# Substitutions in a minibinder for a *Xylella fastidiosa* phage-related protein

The target is a phage-related protein from *Xylella fastidiosa*.

Target sequence: MKSENDNADYSIILSQLRIARLFGHNLLVLKDNSGKLISEIDGLATSKNGETKPVGYLPSDRLKAFEFKSALLYKSSQAQIALINANKEICLNKWNVALNAITLINTKNLPYPIFGLGKNSNSVTSTLIRCMDLHEPQIPSGGIAPFSGEILLSEAEIEKLQSALISR

Starting binder sequence: FDFDFDLDELKEYYPDDELYEAFEELFQFFKELDDGELTEDDEELLKKFFKKYKKFLKALRKR

Structure prediction before any mutation:
């Protein structure tokens, strides 16, 4: 929709990378008002040596979340939708909550379910959206993102993250 | 996205021949899905994926 709100300073985008033809990997990006990517967040399978992997398949693989300051997996051609278009302060405050949630998720050292059949990187993304107090919409033209909508943090943990951030 | 795996590391975690073979079959099919060379429709491929996954889970439960 084209309105004055569509020209908001910043946006947080939910985007989907297609994996192995059949499955979607949901990720988040932060863009400025010119559409420039500032940051990308992904949940990723992570080996015992700390290396990220496209999918976990070993018992030692862990589910972690990472922020990248440039496009890692994001492409503008992906199926995607804005979760929020707002001024810089609002979007950065939301994004900072997501970054604090990343730290908490990583501390849990969660196992990565074999081939992602359980709470996985899509659950990371859904958890971060919930922590940012945003609605998670269906991605237009998106495919199956297994275990999207599943939440990795308790309501108490989410409330603590939301209340700990002080608006500027 | 490169889907590389270490066969020696796989055998350390899945040393039982039945479990290793089921894992290898599942992982190889996953790589074939990613290659985009399979001609079957997505419904048929999804059924094949879950059939192989169930075989792997059955072998894993025996451990």

All structures and binding effects described here are computed predictions rather than measurements.

## Around the target's Arg21 and Pro54–Ser60 loop

Step 1. Asp41→Ser seems neutral for predicted binding, so the starting design remains the reference, the best design so far. Either side chain in this binder loop only grazes the target's Arg21, suggesting that the negative charge contributes little.

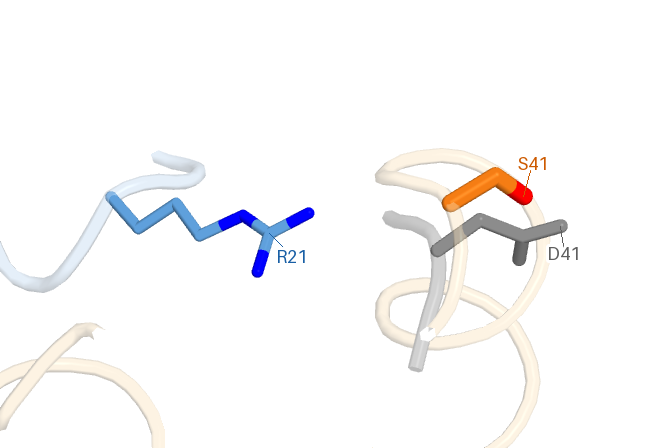
Asp41→Ser beside the target's Arg21, with the old side chain gray, the new one orange and target residues blue. Dashes in these pictures mark polar contacts in a single prediction; a bond that most other predictions lack is treated as absent in the text.

Step 2. The binder bearing Phe3→Met, Glu40→Arg and Tyr53→Ala is predicted to engage the target less tightly than the reference does. It cannot be placed reliably. In the reference, Phe3 rests on the target's Pro54 and Val55, Glu40 hydrogen-bonds through its backbone to Arg21, and Tyr53 covers Leu117. Lost packing or a positive charge near Arg21 could be responsible.

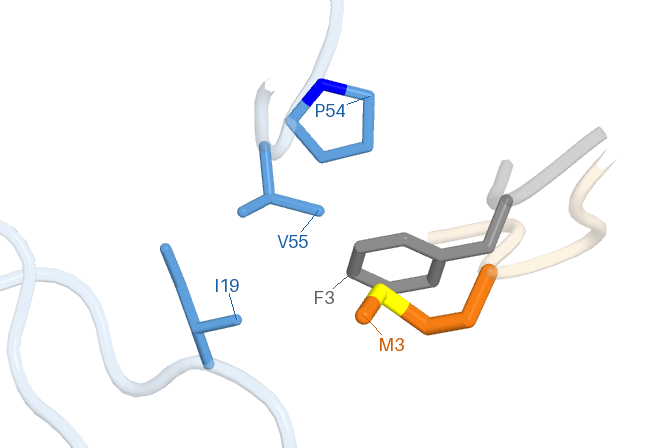
Phe3→Met with the target's Ile19, Pro54 and Val55.

Step 3. With Tyr13→Phe, the reference is expected to be roughly matched as a binder, and it stays. The helix 1 ring still lies against the target's Leu58 and Pro59 and touches Ser60, but without a hydroxyl it loses the hydrogen bond to that serine. That bond appears dispensable.

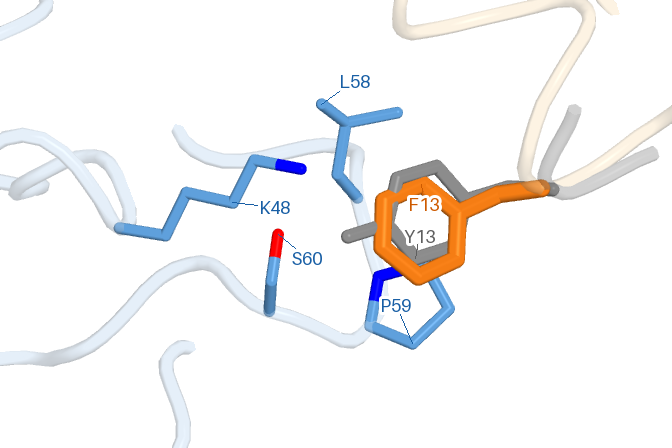
Tyr13→Phe with the target's Lys48, Leu58, Pro59 and Ser60.

Step 4. The model suggests that Asp4→Ser with Phe50→Tyr leaves affinity about where it was, and neither is kept. Loop position 4 only brushes the target's Tyr57, before and after. In helix 3, Tyr50 gives up the contact Phe50 makes with the target's Leu117, which therefore seems minor.

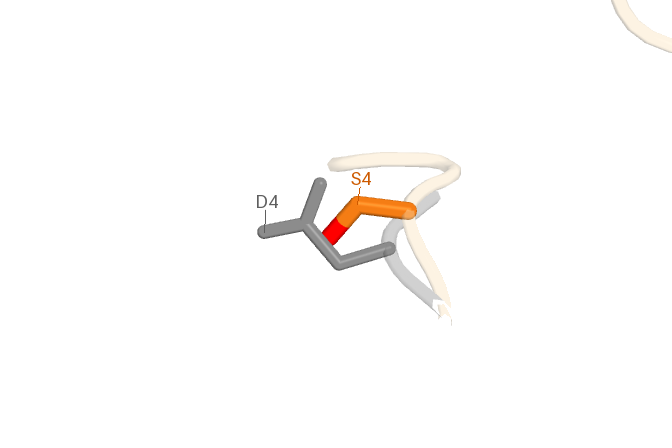
Asp4→Ser, with no target residue near enough to be drawn.

Step 5. Leu10→Phe with Tyr14→Phe seems to hurt predicted binding. No dependable bound structure emerges, and the pair is dropped. In the reference, Leu10 leans on the target's Tyr57, while Tyr14 hydrogen-bonds to that residue's backbone and touches Pro59. Crowding at position 10 and loss of the hydroxyl at 14 are both plausible causes.

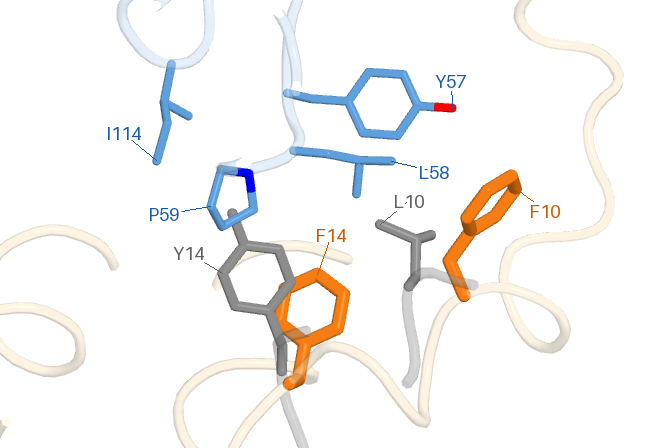
Leu10→Phe and Tyr14→Phe, overlaid on the earlier design's pose, with the target's Tyr57, Leu58, Pro59 and Ile114.

Step 6. The binder bearing Leu38→Trp is modelled as holding the target less tightly than the reference does. Its position on the target becomes uncertain. Leu38 hydrogen-bonds to the target's Arg21 through its backbone, so the contact itself does not explain the loss. A bulky ring may suit this binder loop poorly.

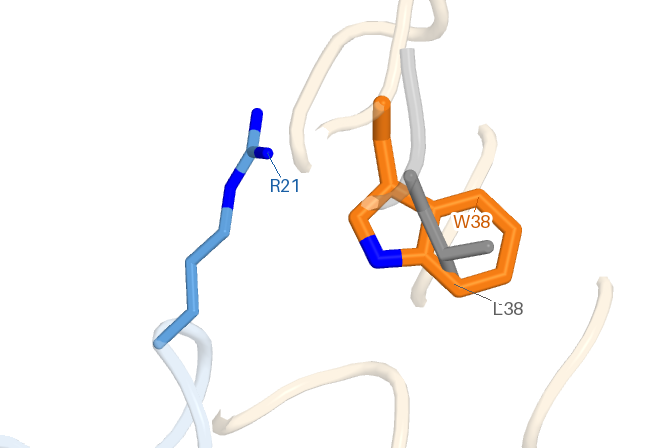
Leu38→Trp beside the target's Arg21.

## Helix 2 and its neighbours

Step 7. If Phe23→Met goes ahead in the binder, the reference is predicted to be about equalled, so it is retained. Phe23 in helix 2 spans the target's Tyr57 and Phe115, whereas methionine keeps only Phe115. A flexible nonpolar side chain apparently suffices.

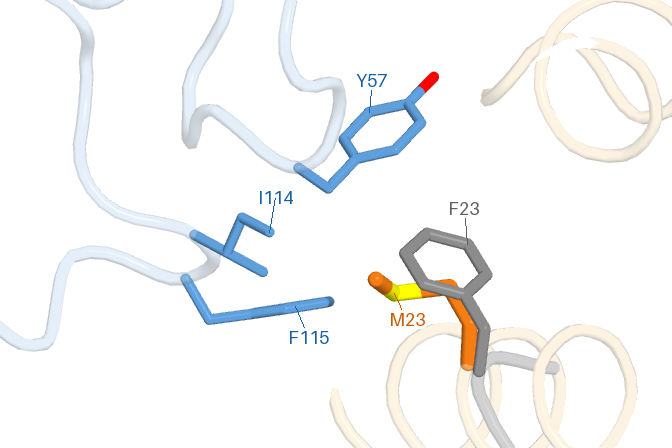
The binder's Phe23→Met with the target's Tyr57, Ile114 and Phe115.

Step 8. The model puts affinity lower after Phe30→Tyr with Asp42→Val, and both are discarded. The complex is no longer well defined. Phe30 sits among the target's nonpolar Ala20, Val55 and Phe115, where a hydroxyl may lack a partner. Asp42 touches the target's Leu22 and forms a salt bridge with Arg21, which valine cannot do. Either change could be costly.

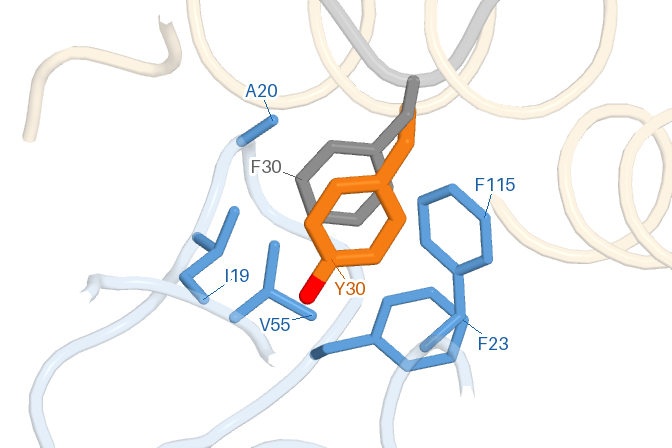
Phe30→Tyr with the target's Ile19, Ala20, Phe23, Val55 and Phe115.

Step 9. Asp34→Met with Leu38→Tyr appears to weaken predicted binding. The variant has no reliable placement and is set aside. Methionine cannot reproduce a carboxylate's hydrogen bond, which Asp34 makes to the backbone of the target's Ala20. Position 38 again receives a large ring, however, so the cause is ambiguous.

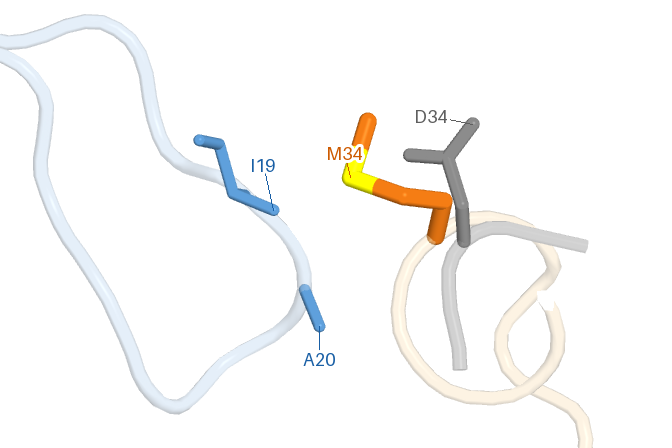
Asp34→Met with the target's Ile19 and Ala20.

Step 10. The binder bearing Phe23→Asp is expected to grip the target less tightly than the reference does, and is rejected. No convincing complex forms in the model. Since methionine is tolerated here, the likely problem is burying a short, charged group against the target's Tyr57 and Phe115.

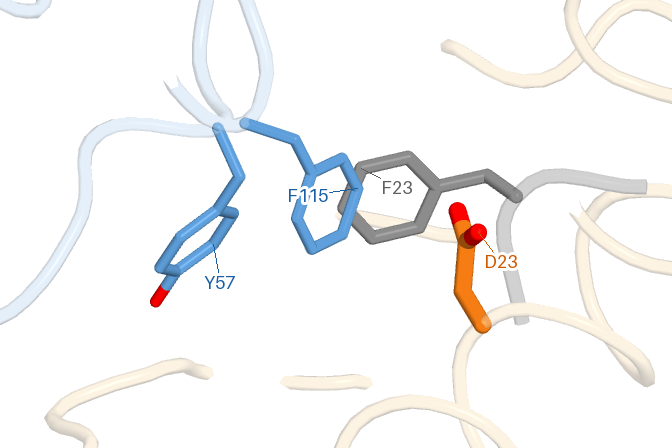
The binder's Phe23→Asp, overlaid on the earlier design's pose, with the target's Tyr57 and Phe115.

## The aromatic surface at the target's Tyr57 and Phe115

Step 11. With Leu10→Val, the reference is predicted to be outperformed by a wide margin, and this variant replaces it. Leucine in helix 1 presses on the target's Tyr57, while the shorter valine only skims Tyr57 and Leu58. Elsewhere, the binder's Phe1 gains the target's Leu17 and Ile19, and its Glu12 forms a salt bridge with Lys48. Less bulk may let the binder settle more favorably.

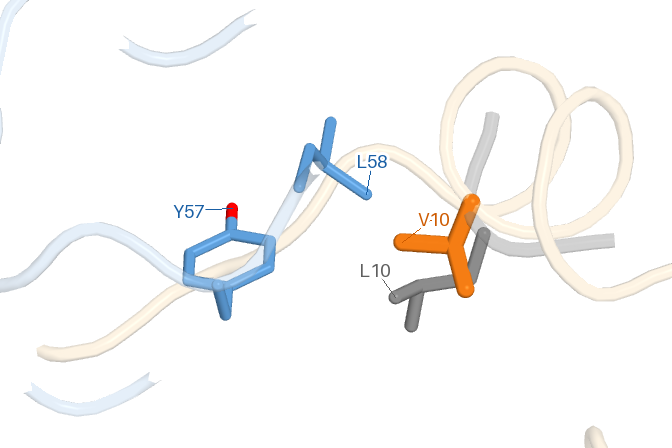
Leu10→Val with the target's Tyr57 and Leu58.

Step 12. The model suggests that Leu26→Val, Phe27→Met and Phe30→Leu together raise affinity, and they enter the reference. All three helix 2 positions still meet the target's Phe115, and Met27 retains Tyr57. Leu30 surrenders the phenylalanine's contacts with the target's Ile19, Ala20, Phe23 and Val55, but the binder's Tyr53 and Phe56 now reach Phe115. Smaller side chains may make room for helix 3, although no single substitution can be credited.

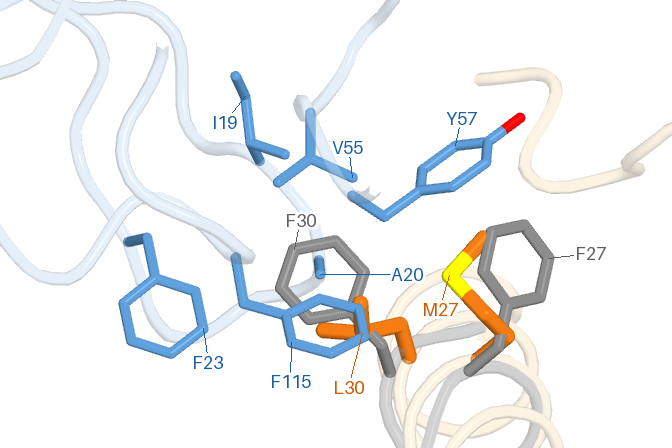
Phe30→Leu and Phe27→Met with the target's Ile19, Ala20, Phe23, Val55, Tyr57 and Phe115.

Step 13. Tyr53→Arg seems to help predicted binding and is carried forward. Like tyrosine, this helix 3 arginine lies along the target's Phe115 and Leu117, and it adds a hydrogen bond to the Phe115 backbone. The gain probably comes from pairing a long aliphatic stem with a tip that donates hydrogen bonds.

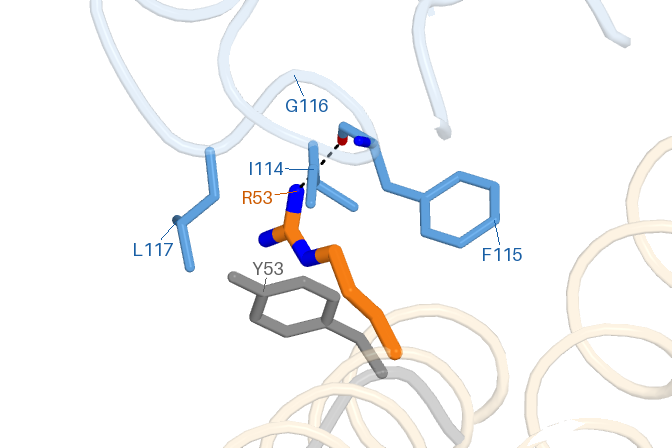
Tyr53→Arg with the target's Ile114, Phe115, Gly116 and Leu117.

## The rim of the interface

Step 14. The binder bearing Leu38→Tyr, Leu45→Val and Leu60→Val is predicted to engage the target less tightly than the reference, which stands. Tyr38 preserves the backbone hydrogen bond to the target's Arg21. In helix 3, Val45 keeps the target's Leu22 but loses Arg21, and Val60 loses a faint contact with Ile114. The valines may be too short, though the tyrosine could also contribute.

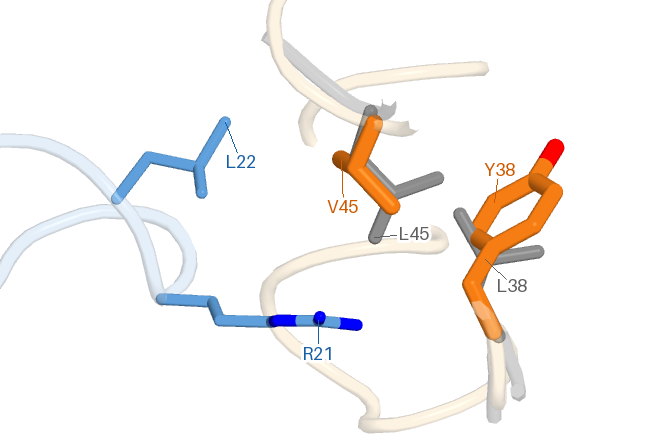
Leu45→Val and Leu38→Tyr with the target's Arg21 and Leu22.

Step 15. If Phe3→Leu and Tyr13→Arg go ahead, the reference is expected to remain much the better binder, so neither is adopted. Leu3 holds the target's Pro54 but loses Ala20. Arg13 retains Leu58 and the Ser60 hydrogen bond, yet loses Pro59 and brings positive charge close to the target's Lys48. Repulsion and thinner packing may combine, as the binder's Met27, Leu30 and Leu45 also lose contacts.

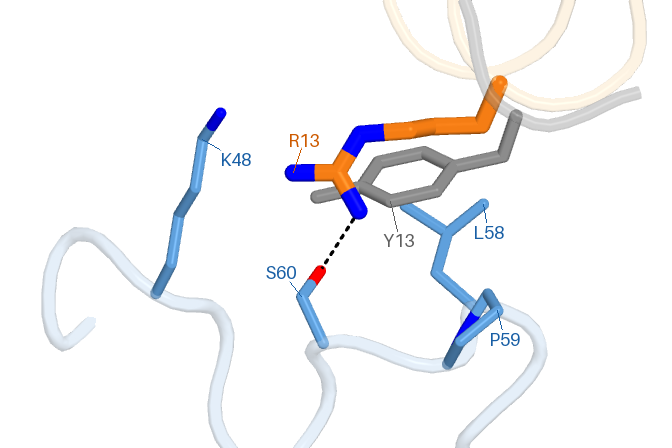
Tyr13→Arg with the target's Lys48, Leu58, Pro59 and Ser60.

Step 16. The model indicates that Phe1→Gln with Asp34→Glu leaves affinity higher than before, and both join the reference. At the binder's N-terminus, Gln1 keeps the target's Ile19 and Pro54 while releasing Leu17 and Leu73. In the outgoing reference, Asp34 touches the target's Ala20 but no longer hydrogen-bonds to its backbone, and the longer Glu34 restores that bond. This may explain the gain, but neither substitution is tested alone.

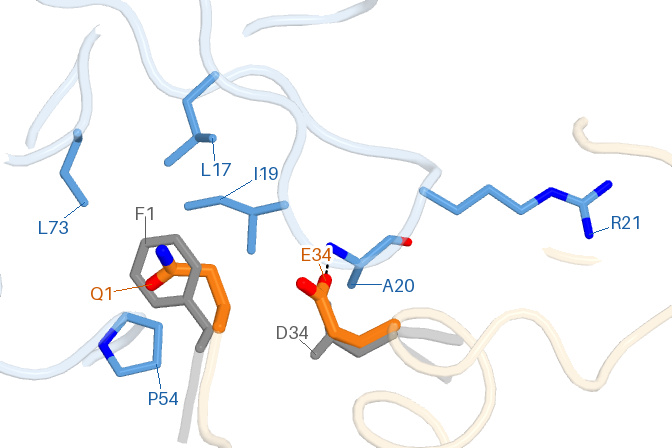
Phe1→Gln and Asp34→Glu with the target's Leu17, Ile19, Ala20, Arg21, Pro54 and Leu73.

Step 17. Tyr13→Asp with Glu34→Ile seems to hurt predicted binding severely, and the reference is unchanged. The variant cannot be positioned with confidence. Aspartate lacks the ring that covers the target's Leu58 and Pro59, and the isoleucine side chain cannot hydrogen-bond to its Ala20 backbone. Either loss could matter.

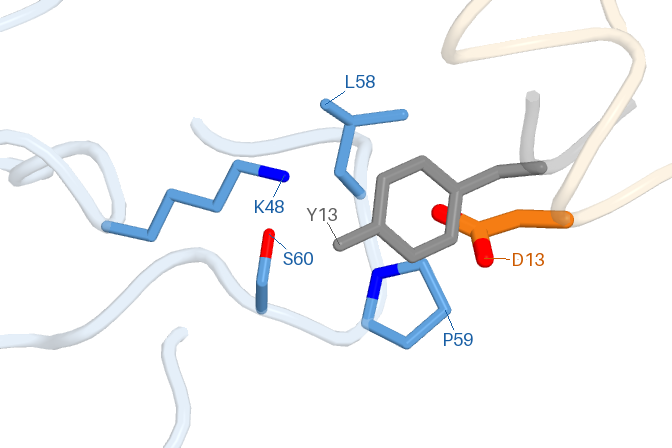
Tyr13→Asp with the target's Lys48, Leu58, Pro59 and Ser60.

## What the target asks of a binder

The best design is the reference from step 16, carrying Phe1→Gln, Leu10→Val, Leu26→Val, Phe27→Met, Phe30→Leu, Asp34→Glu and Tyr53→Arg. It is predicted to bind far better than the start, with a confidently modelled interface.

Final binder sequence: QDFDFDLDEVKEYYPDDELYEAFEEVMQFLKELEDGELTEDDEELLKKFFKKRKKFLKALRKR

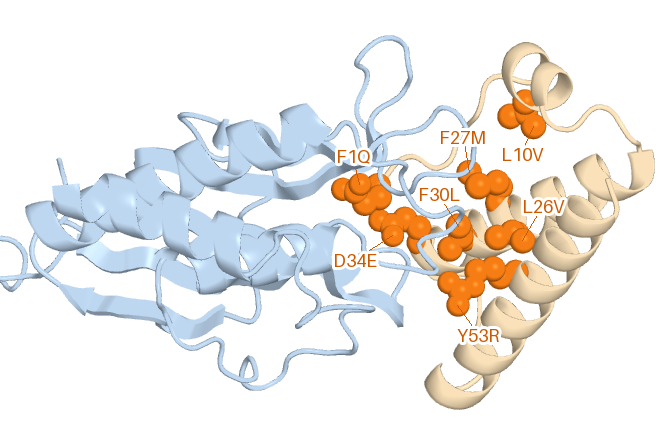
The final complex, with the target pale blue, the binder pale orange and side chains that differ from the start as orange spheres.

The predictions favor nonpolar side chains at binder positions 23, 26, 27 and 30 around the target's Phe115, with the last three doing better as a smaller set. They favor valine at 10 near the target's Tyr57, and arginine at 53 to reach the Phe115 backbone. The best design keeps aromatic rings at 3, against the target's Pro54 and Val55, and at 13, over Leu58 and Pro59.

Its polar anchors include Tyr14 to the target's Tyr57 backbone, Glu34 to the Ala20 backbone, and Asp42 and the backbones of 38 and 40 to Arg21. Binder Leu33, Leu45, Leu46 and Phe49 cover the target's Leu22–Phe23 patch.

The predictions argue against aspartate at binder position 23 and tryptophan at 38. Less certainly, because these come only in combinations, they discourage charge at 13, nonpolar residues at 34 and 42, and added bulk at 10.